Engineer: How does a small helical protein grip a surface that mixes tyrosine rings and greasy side chains with charges and exposed backbone? The target is hexulose-6-phosphate synthase from Betaproteobacteria, possibly one domain of it.

The target sequence is MSKRQKRLERFLAIPKDFRWDELVTVMEDLGFDLDQSGGGSHGHFVLRTDPDKVIATYRPHPNGIMYSVQIKETVKKLKELGVLK

The starting minibinder is QEELEVTEEELEDFRDMVSSMIKLEKYGISTLEEFREAILTDPEFREEVEELLEEVAEDYEESENFQYNRSIFDRLLRAA

A model of the two together, with the target as the first chain:
Amino acid sequence: MSKRQKRLERFLAIPKDFRWDELVTVMEDLGFDLDQSGGGSHGHFVLRTDPDKVIATYRPHPNGIMYSVQIKETVKKLKELGVLK
Amino acid sequence: QEELEVTEEELEDFRDMVSSMIKLEKYGISTLEEFREAILTDPEFREEVEELLEEVAEDYEESENFQYNRSIFDRLLRAA
Repeated sequence: MSKRQKRLERFLAIPKDFRWDELVTVMEDLGFDLDQSGGGSHGHFVLRTDPDKVIATYRPHPNGIMYSVQIKETVKKLKELGVLK
Repeated sequence: QEELEVTEEELEDFRDMVSSMIKLEKYGISTLEEFREAILTDPEFREEVEELLEEVAEDYEESENFQYNRSIFDRLLRAA
């Protein structure tokens, strides 16, 4: 199993210690670009093939350890957008 | 109430944290001021935020980031 596929499986398991770097990598693999032009601690993942499809994101300071609720919501939105089955 | 003042930076951080887990559009929130007003005046939104913070606390109560954001929420409500 590839590193990409292992990372996706870890993401889908809704882990309690998923890192910001891992999230950015998974979302880029799924076809999103990170847009941080809005300032603050937040940004949006924007689907490259459809810029109207965005997912809001937030990097928890100081160490970028994601809340599991954030990962759960992100998975839900990805399914709603048809990116995940 | 100097100790209860929430700075603009703190409010932005809290709004960003919340928006990653709650769809603010559902409550008509698009600006930082609207976010502050909704916390203070929309009991449905406030209850959803309270429930979110309780869920996050189950695993992240000792997290510096969580404690920072929880303090912002508590201070917003005390200032009202």

Analyst: It has to cover the greasy parts while giving buried polar groups a partner. Every structure and change in binding here is computed, not measured. Swaps are in the binder, and each variant is compared with the parent sequence, the best so far, which stays until beaten.

Engineer: Take D16M/S20T/N65L. Binder Asp16 hydrogen-bonds to target His42, Ser20 to target Gln70, and Asn65 to target Tyr58, Tyr67 and the His61 backbone. Does this make a better or a worse binder?

Analyst: A much worse one, by prediction, with no reliable docking. Methionine and leucine cannot replace those hydrogen bonds, which may be why.

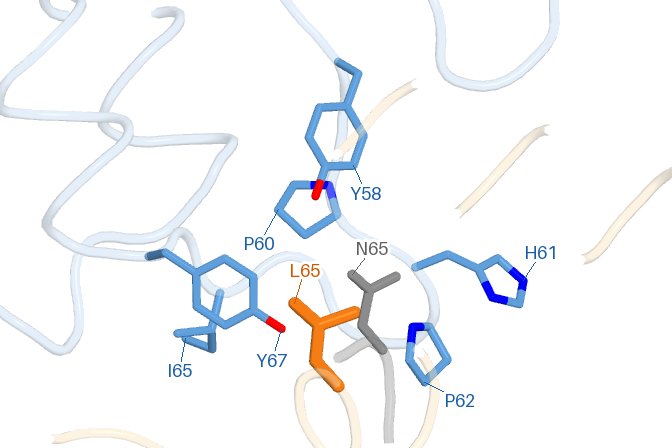
N65L near target Tyr58, His61 and Tyr67, with the old side chain gray, the new orange and target residues blue. Throughout, dashed lines are the polar contacts of just the one model drawn; the discussion ignores those that don't recur across predictions.

Engineer: In R15Q/L52M/V56L, binder Arg15 has no lasting contact, Leu52 grazes target Val69, and Val56 rests against target Tyr67 and Val69. Is this a gain in affinity?

Analyst: No, predicted affinity falls sharply, and the complex is uncertain. Leucine may crowd the space valine fills.

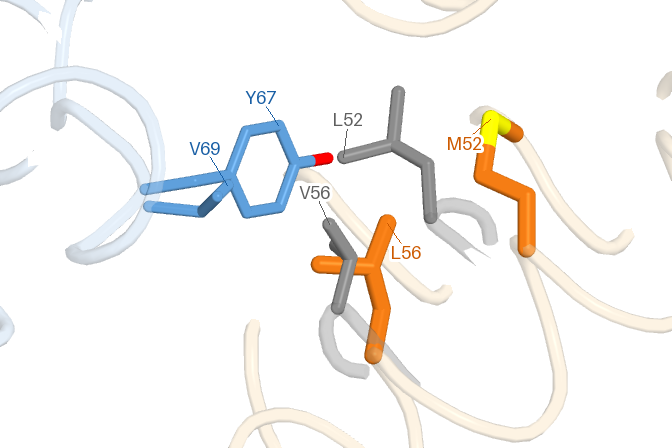
V56L and L52M beside target Tyr67 and Val69.

Engineer: S20H/V56L/N69E replaces binder Ser20, against target Thr57 and Gln70, Val56 again, and Asn69, hydrogen-bonded to target Tyr58. Is it neutral?

Analyst: No, it is predicted to be very detrimental, without a dependable pose. Every swap adds bulk, so crowding is plausible.

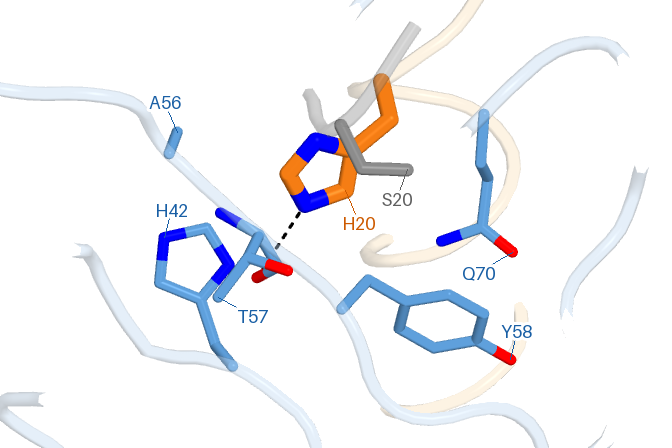
S20H among target Ala56, Thr57, Tyr58 and Gln70.

Engineer: With R15M/E64M/F66S, binder Arg15 is free, Glu64 touches target Pro62, and Phe66 meets target Tyr67 through packing and a backbone hydrogen bond. Does this hurt binding?

Analyst: Yes, badly in the prediction, and no clear complex forms. Serine keeps the backbone but loses the ring, perhaps the main cost.

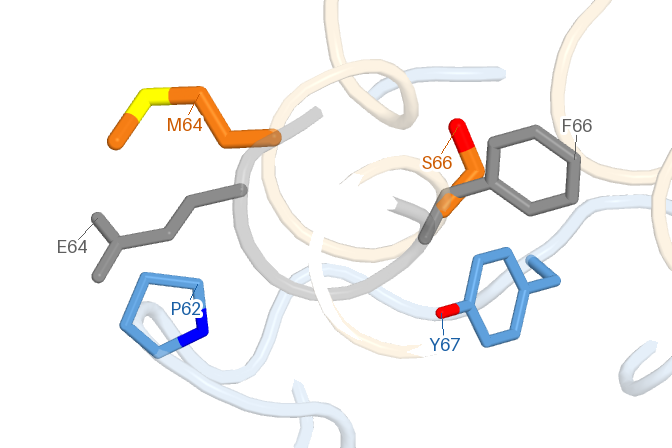
F66S and E64M beside target Tyr67 and Pro62.

Engineer: V56P/S63I changes binder Val56, against target Tyr67 and Val69, and loop residue Ser63, which brushes that tyrosine. Should I expect a boost?

Analyst: No, expect a steep decline, with the binder's placement unresolved. Proline lacks a backbone NH and probably disrupts the binder's third helix.

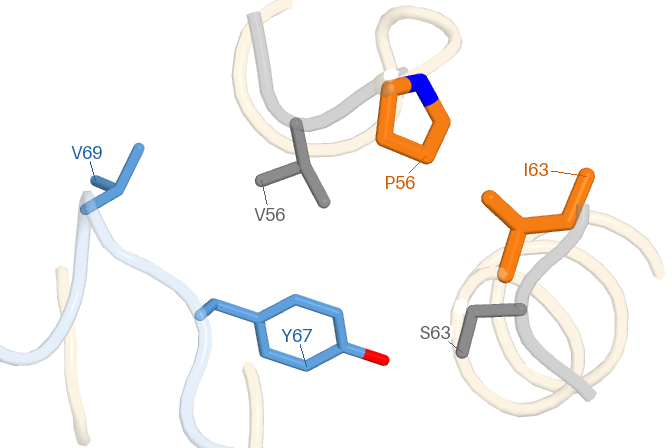
V56P and S63I overlaid on the parent's pose, near target Tyr67 and Val69.

Engineer: Consider D16N/Y60F/N65D. Binder Asp16 meets target His42 and Tyr58, Tyr60 hydrogen-bonds to the backbone of target Lys16 and Ser68, and Asn65 bonds to both target tyrosines. Better or worse?

Analyst: A better predicted binder, and the new parent sequence. Binder Asn16 keeps its contacts. Phe60 gives up the hydroxyl's bonds and nestles against target Lys16, Met66, Tyr67 and Ser68. Asp65 keeps the tyrosine bonds and adds a backbone-to-backbone bond with target His61, while binder Ser20 now merely touches target Gln70. A carboxylate accepts hydrogen bonds well from tyrosines, but no single swap can claim the gain.

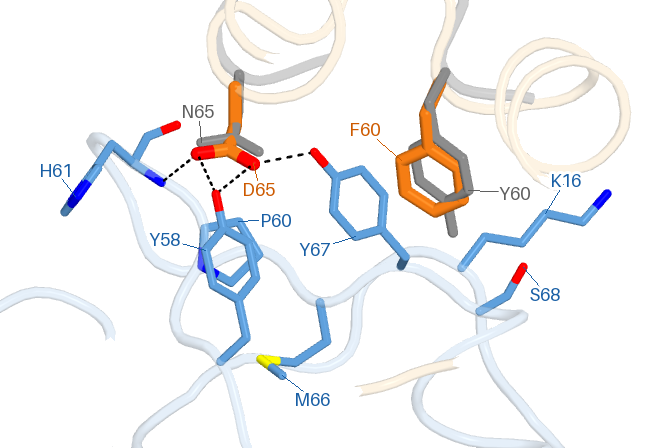
N65D and Y60F with target Lys16, Tyr58, His61, Met66, Tyr67 and Ser68.

Engineer: D65F/F66Y alters binder Asp65, bonded to target Tyr58, Tyr67 and His61, and Phe66, against target Tyr67. Does affinity improve?

Analyst: No, modelled affinity drops heavily, with no trustworthy pose. A ring at 65 probably fits poorly and leaves the tyrosine hydroxyls unpartnered.

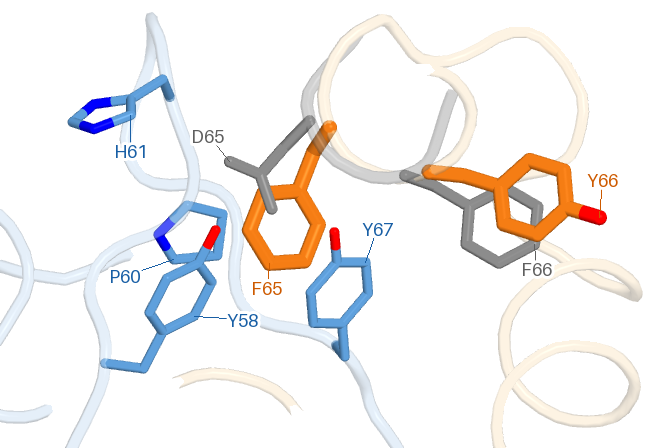
D65F and F66Y overlaid on the parent's pose, by target Tyr58, His61 and Tyr67.

Engineer: In K23G/D59P, binder Lys23 forms a salt bridge with target Glu80, and Asp59 with target Lys16. Is that a neutral change?

Analyst: No, the predicted loss is large. Binder Gly23 makes a backbone bond to target Glu73, but Pro59 holds nothing steadily, and Phe60 leaves target Lys16 and Ser68. Proline likely distorts the helix as well as removing the charge.

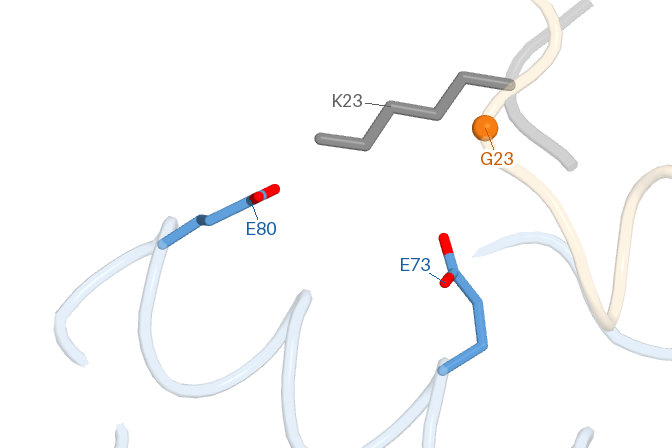
K23G near target Glu73 and Glu80.

Engineer: F60Y/D65N restores the original residues in place of binder Phe60, against target Lys16 and Met66 through Ser68, and Asp65, at the target tyrosines. Does it hurt?

Analyst: Yes, predicted binding is weaker. Binder Tyr60 bonds to the backbone of target Lys16, Met66 and Ser68, while Asn65 keeps the tyrosine bonds but packs less extensively. Since binder Asn16 remains, the earlier gain appears to need Phe60, Asp65 or both. Extra hydrogen bonds need not repay the cost of shedding water.

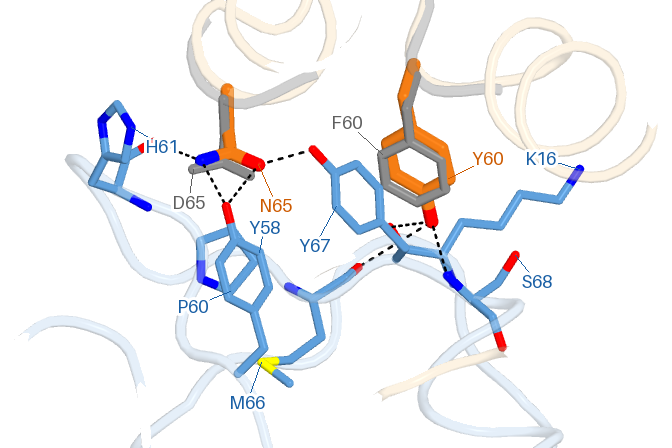
D65N and F60Y with target Lys16, Tyr58, His61, Met66, Tyr67 and Ser68.

Engineer: D59L/E64K replaces binder Asp59, paired with target Lys16, and Glu64, touching target Pro62. Is a boost likely?

Analyst: No, expect a large decline and no settled docking. Losing both acids may be unfavorable beside a target lysine.

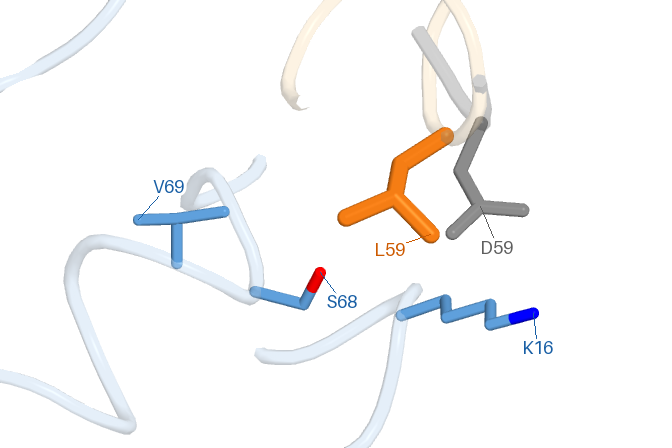
D59L overlaid on the parent's pose, near target Lys16, Ser68 and Val69.

Engineer: For M17F/S19W/S20Y, binder Met17 lies against both target tyrosines, Ser19 skims target Lys77, and Ser20 touches target Gln70. How does this binder compare?

Analyst: It is predicted to be far worse. Binder Phe17 keeps the tyrosines, Trp19 reaches target His42 and Ala56, and Tyr20 covers target Ala56, Tyr58 and Gln70. However, binder Met21 slips off target Tyr67 and Gln70, and Lys23 loses its salt bridge. The rings may displace the first helix.

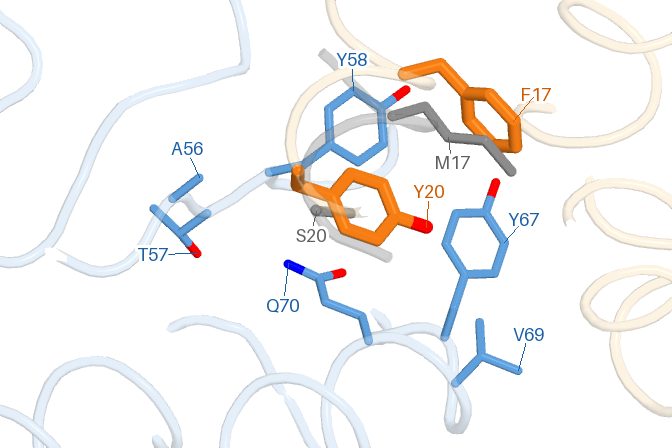
S20Y and M17F against target Ala56, Tyr58, Tyr67 and Gln70.

Engineer: D13E/D65T changes binder Asp13, hydrogen-bonded to target Ser41, and Asp65, bonded to the target tyrosines and His61. Is affinity gained?

Analyst: No, computed affinity is greatly reduced, and the pose is doubtful. Glutamate may overshoot the serine, and threonine may fall short of the tyrosines.

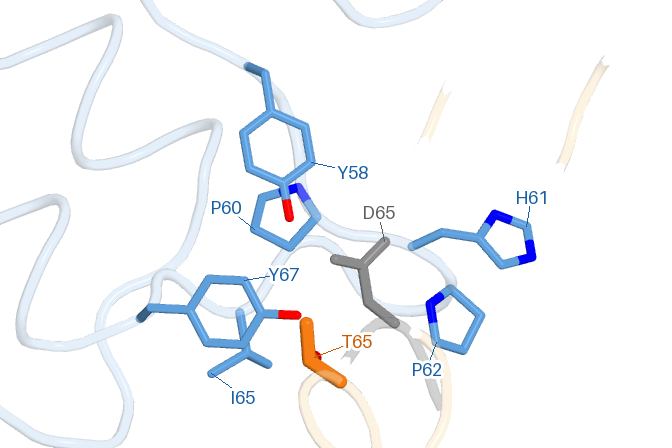
D65T among target Tyr58, Pro60, His61 and Tyr67.

Engineer: In E55Q/D59E/F60I, binder Glu55 pairs with target Lys72, Asp59 with target Lys16, and Phe60 sits against target Lys16 and Met66 through Ser68. Neutral?

Analyst: No, strongly detrimental in the prediction. Both salt bridges go. Binder Gln55 still touches target Val69, Glu59 bonds to target Ser68 instead, and Ile60 only grazes target Tyr67. Isoleucine seems unable to fill the ring's space.

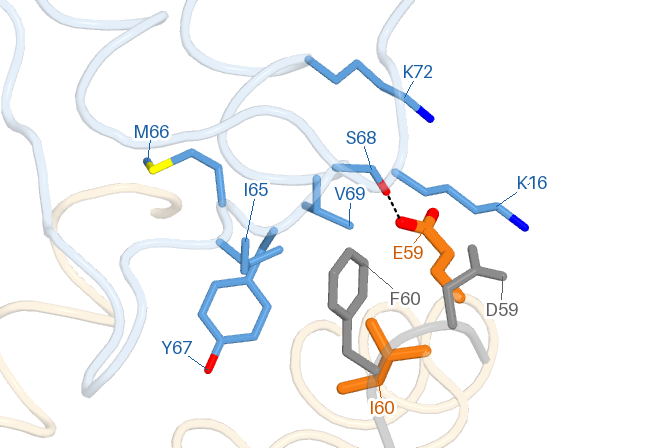
F60I and D59E near target Lys16, Met66, Tyr67 and Ser68.

Engineer: S20T/K23N replaces binder Ser20, touching target Gln70, and Lys23, bridged to target Glu80. Does binding suffer?

Analyst: No, it is predicted to help, and this becomes the parent sequence. Binder Thr20 contacts target Ala56, Thr57, Tyr58 and Gln70, while Asn23 has no lasting partner. Binder Met21 trades target Tyr67 for Glu73, and Asn16 leaves target Tyr58. Threonine's methyl plausibly fills a small gap, though neither swap is isolated. Its earlier poor showing may reflect the accompanying D16M/N65L.

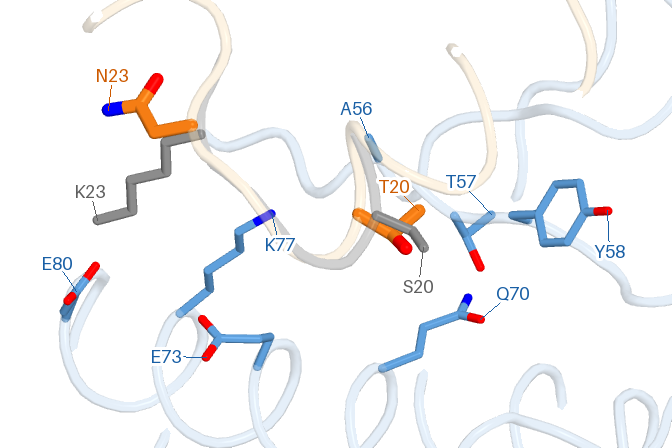
S20T and K23N with target Ala56, Thr57, Tyr58, Gln70 and Glu80.

Engineer: N16D/D59E/D65Q alters binder Asn16 at target His42, Asp59 at target Lys16, and Asp65 at the target tyrosines. Should I expect stronger binding?

Analyst: No, expect much weaker binding, without a credible pose. The starting binder docks with Asp16, so the longer side chains at 59 and 65 are likelier causes.

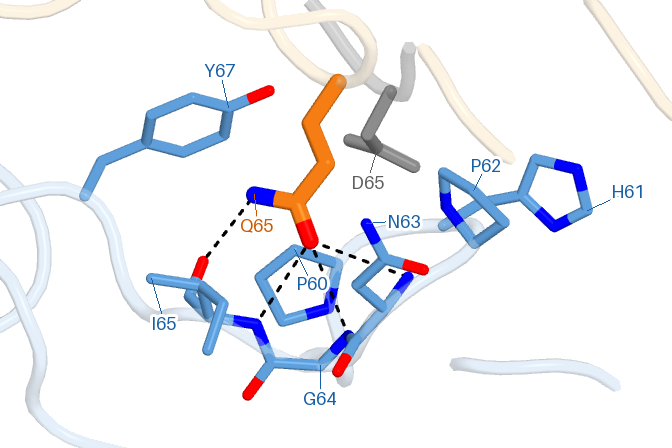
D65Q near target Pro60, His61, Pro62 and Tyr67.

Engineer: With N16H/M21Y/D65Y, binder Asn16 bonds to target His42, Met21 touches target Val69, Gln70 and Glu73, and Asp65 bonds to the target tyrosines. Better or worse?

Analyst: Far worse, as modelled, and the docking is unreliable. These rings may be too large for the spaces they inherit.

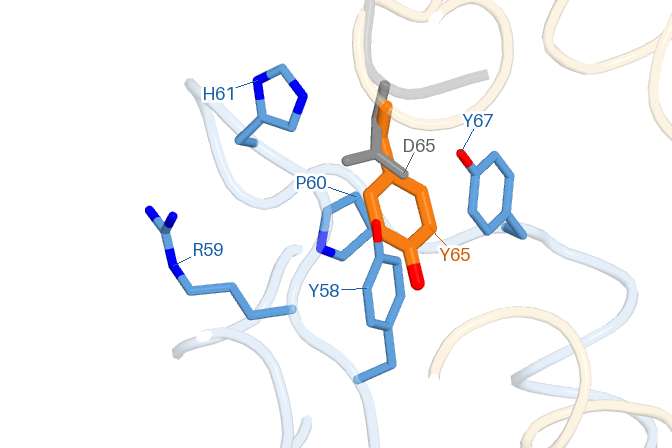
D65Y overlaid on the parent's pose, by target Tyr58, His61 and Tyr67.

Engineer: D65Y/F66Y replaces binder Asp65, bonded to target Tyr58, Tyr67 and His61, and Phe66, against target Tyr67. Does it raise affinity?

Analyst: No, predicted affinity plunges, with no convincing complex. A hydroxyl apparently does not rescue a ring at 65, although F66Y may share the blame.

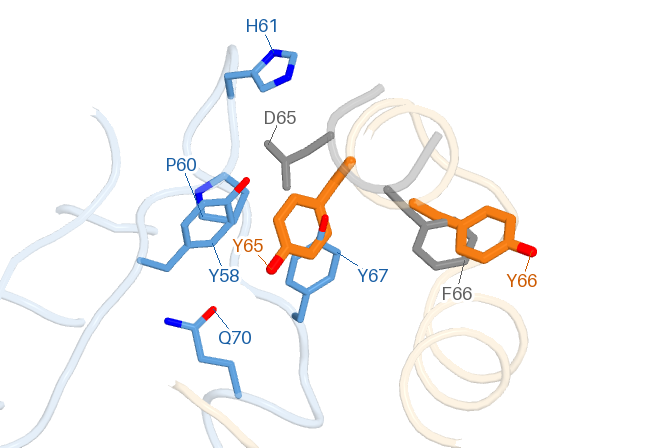
D65Y and F66Y overlaid on the parent's pose, near target Tyr58, His61 and Tyr67.

Engineer: E64Q/D65E changes binder Glu64, touching target Pro62, and Asp65, bonded to the target tyrosines and His61. Is it neutral?

Analyst: No, it is predicted to be highly detrimental. Binder Gln64 keeps target Pro62 and bonds to target Asn63. Glu65 loses the side-chain bonds to the tyrosines and binds the target backbone from Asn63 to Ile65, while binder Phe66 stops packing against target Tyr67. The charge at 65 is unchanged, so length probably matters.

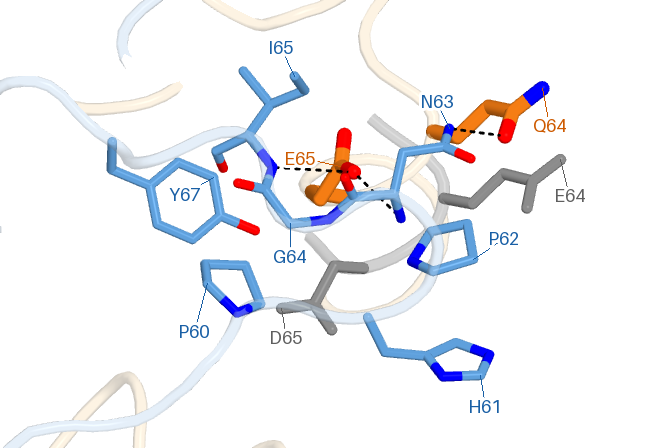
D65E and E64Q along the target loop from Pro60 to Ile65, with Tyr67.

Engineer: Which design is best overall?

Analyst: The one carrying D16N/S20T/K23N/Y60F/N65D, predicted to bind far better than the start, with a confidently modelled interface.

Its sequence is QEELEVTEEELEDFRNMVSTMINLEKYGISTLEEFREAILTDPEFREEVEELLEEVAEDFEESEDFQYNRSIFDRLLRAA

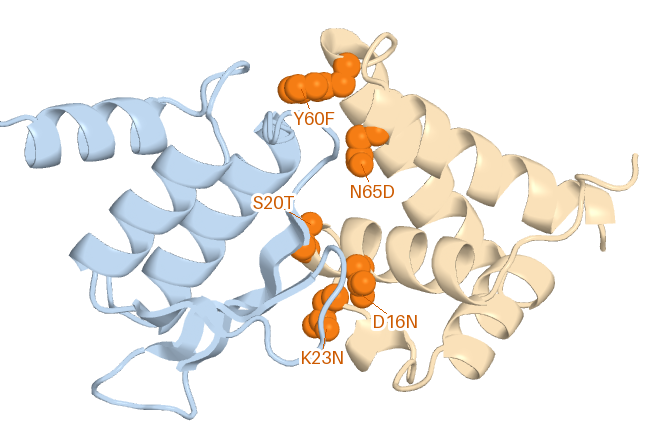
The final complex, with the target pale blue, the binder pale orange and side chains that differ from the start as orange spheres.

Engineer: What does this target want from a binder?

Analyst: The predictions favor a close fit around target Tyr58 and Tyr67. Binder position 65 suits a short hydrogen-bond acceptor, with aspartate in the best design, supported by Asn69. Binder Met17, Val56, Phe60 and Phe66 supply nonpolar cover, with small Thr20 against the target strand and Met21 against its helix. Short polar groups hold the edges: binder Asp13 at target Ser41, Asn16 at target His42, and Asp59 at target Lys16. The salt bridge from binder position 23 appears dispensable.

The predictions disfavor proline in the third helix, bulky rings along the first, loss of the rings at 60 or 66, and longer or greasy side chains at 59 and 65. Because the swaps come in groups, each of these preferences remains an inference.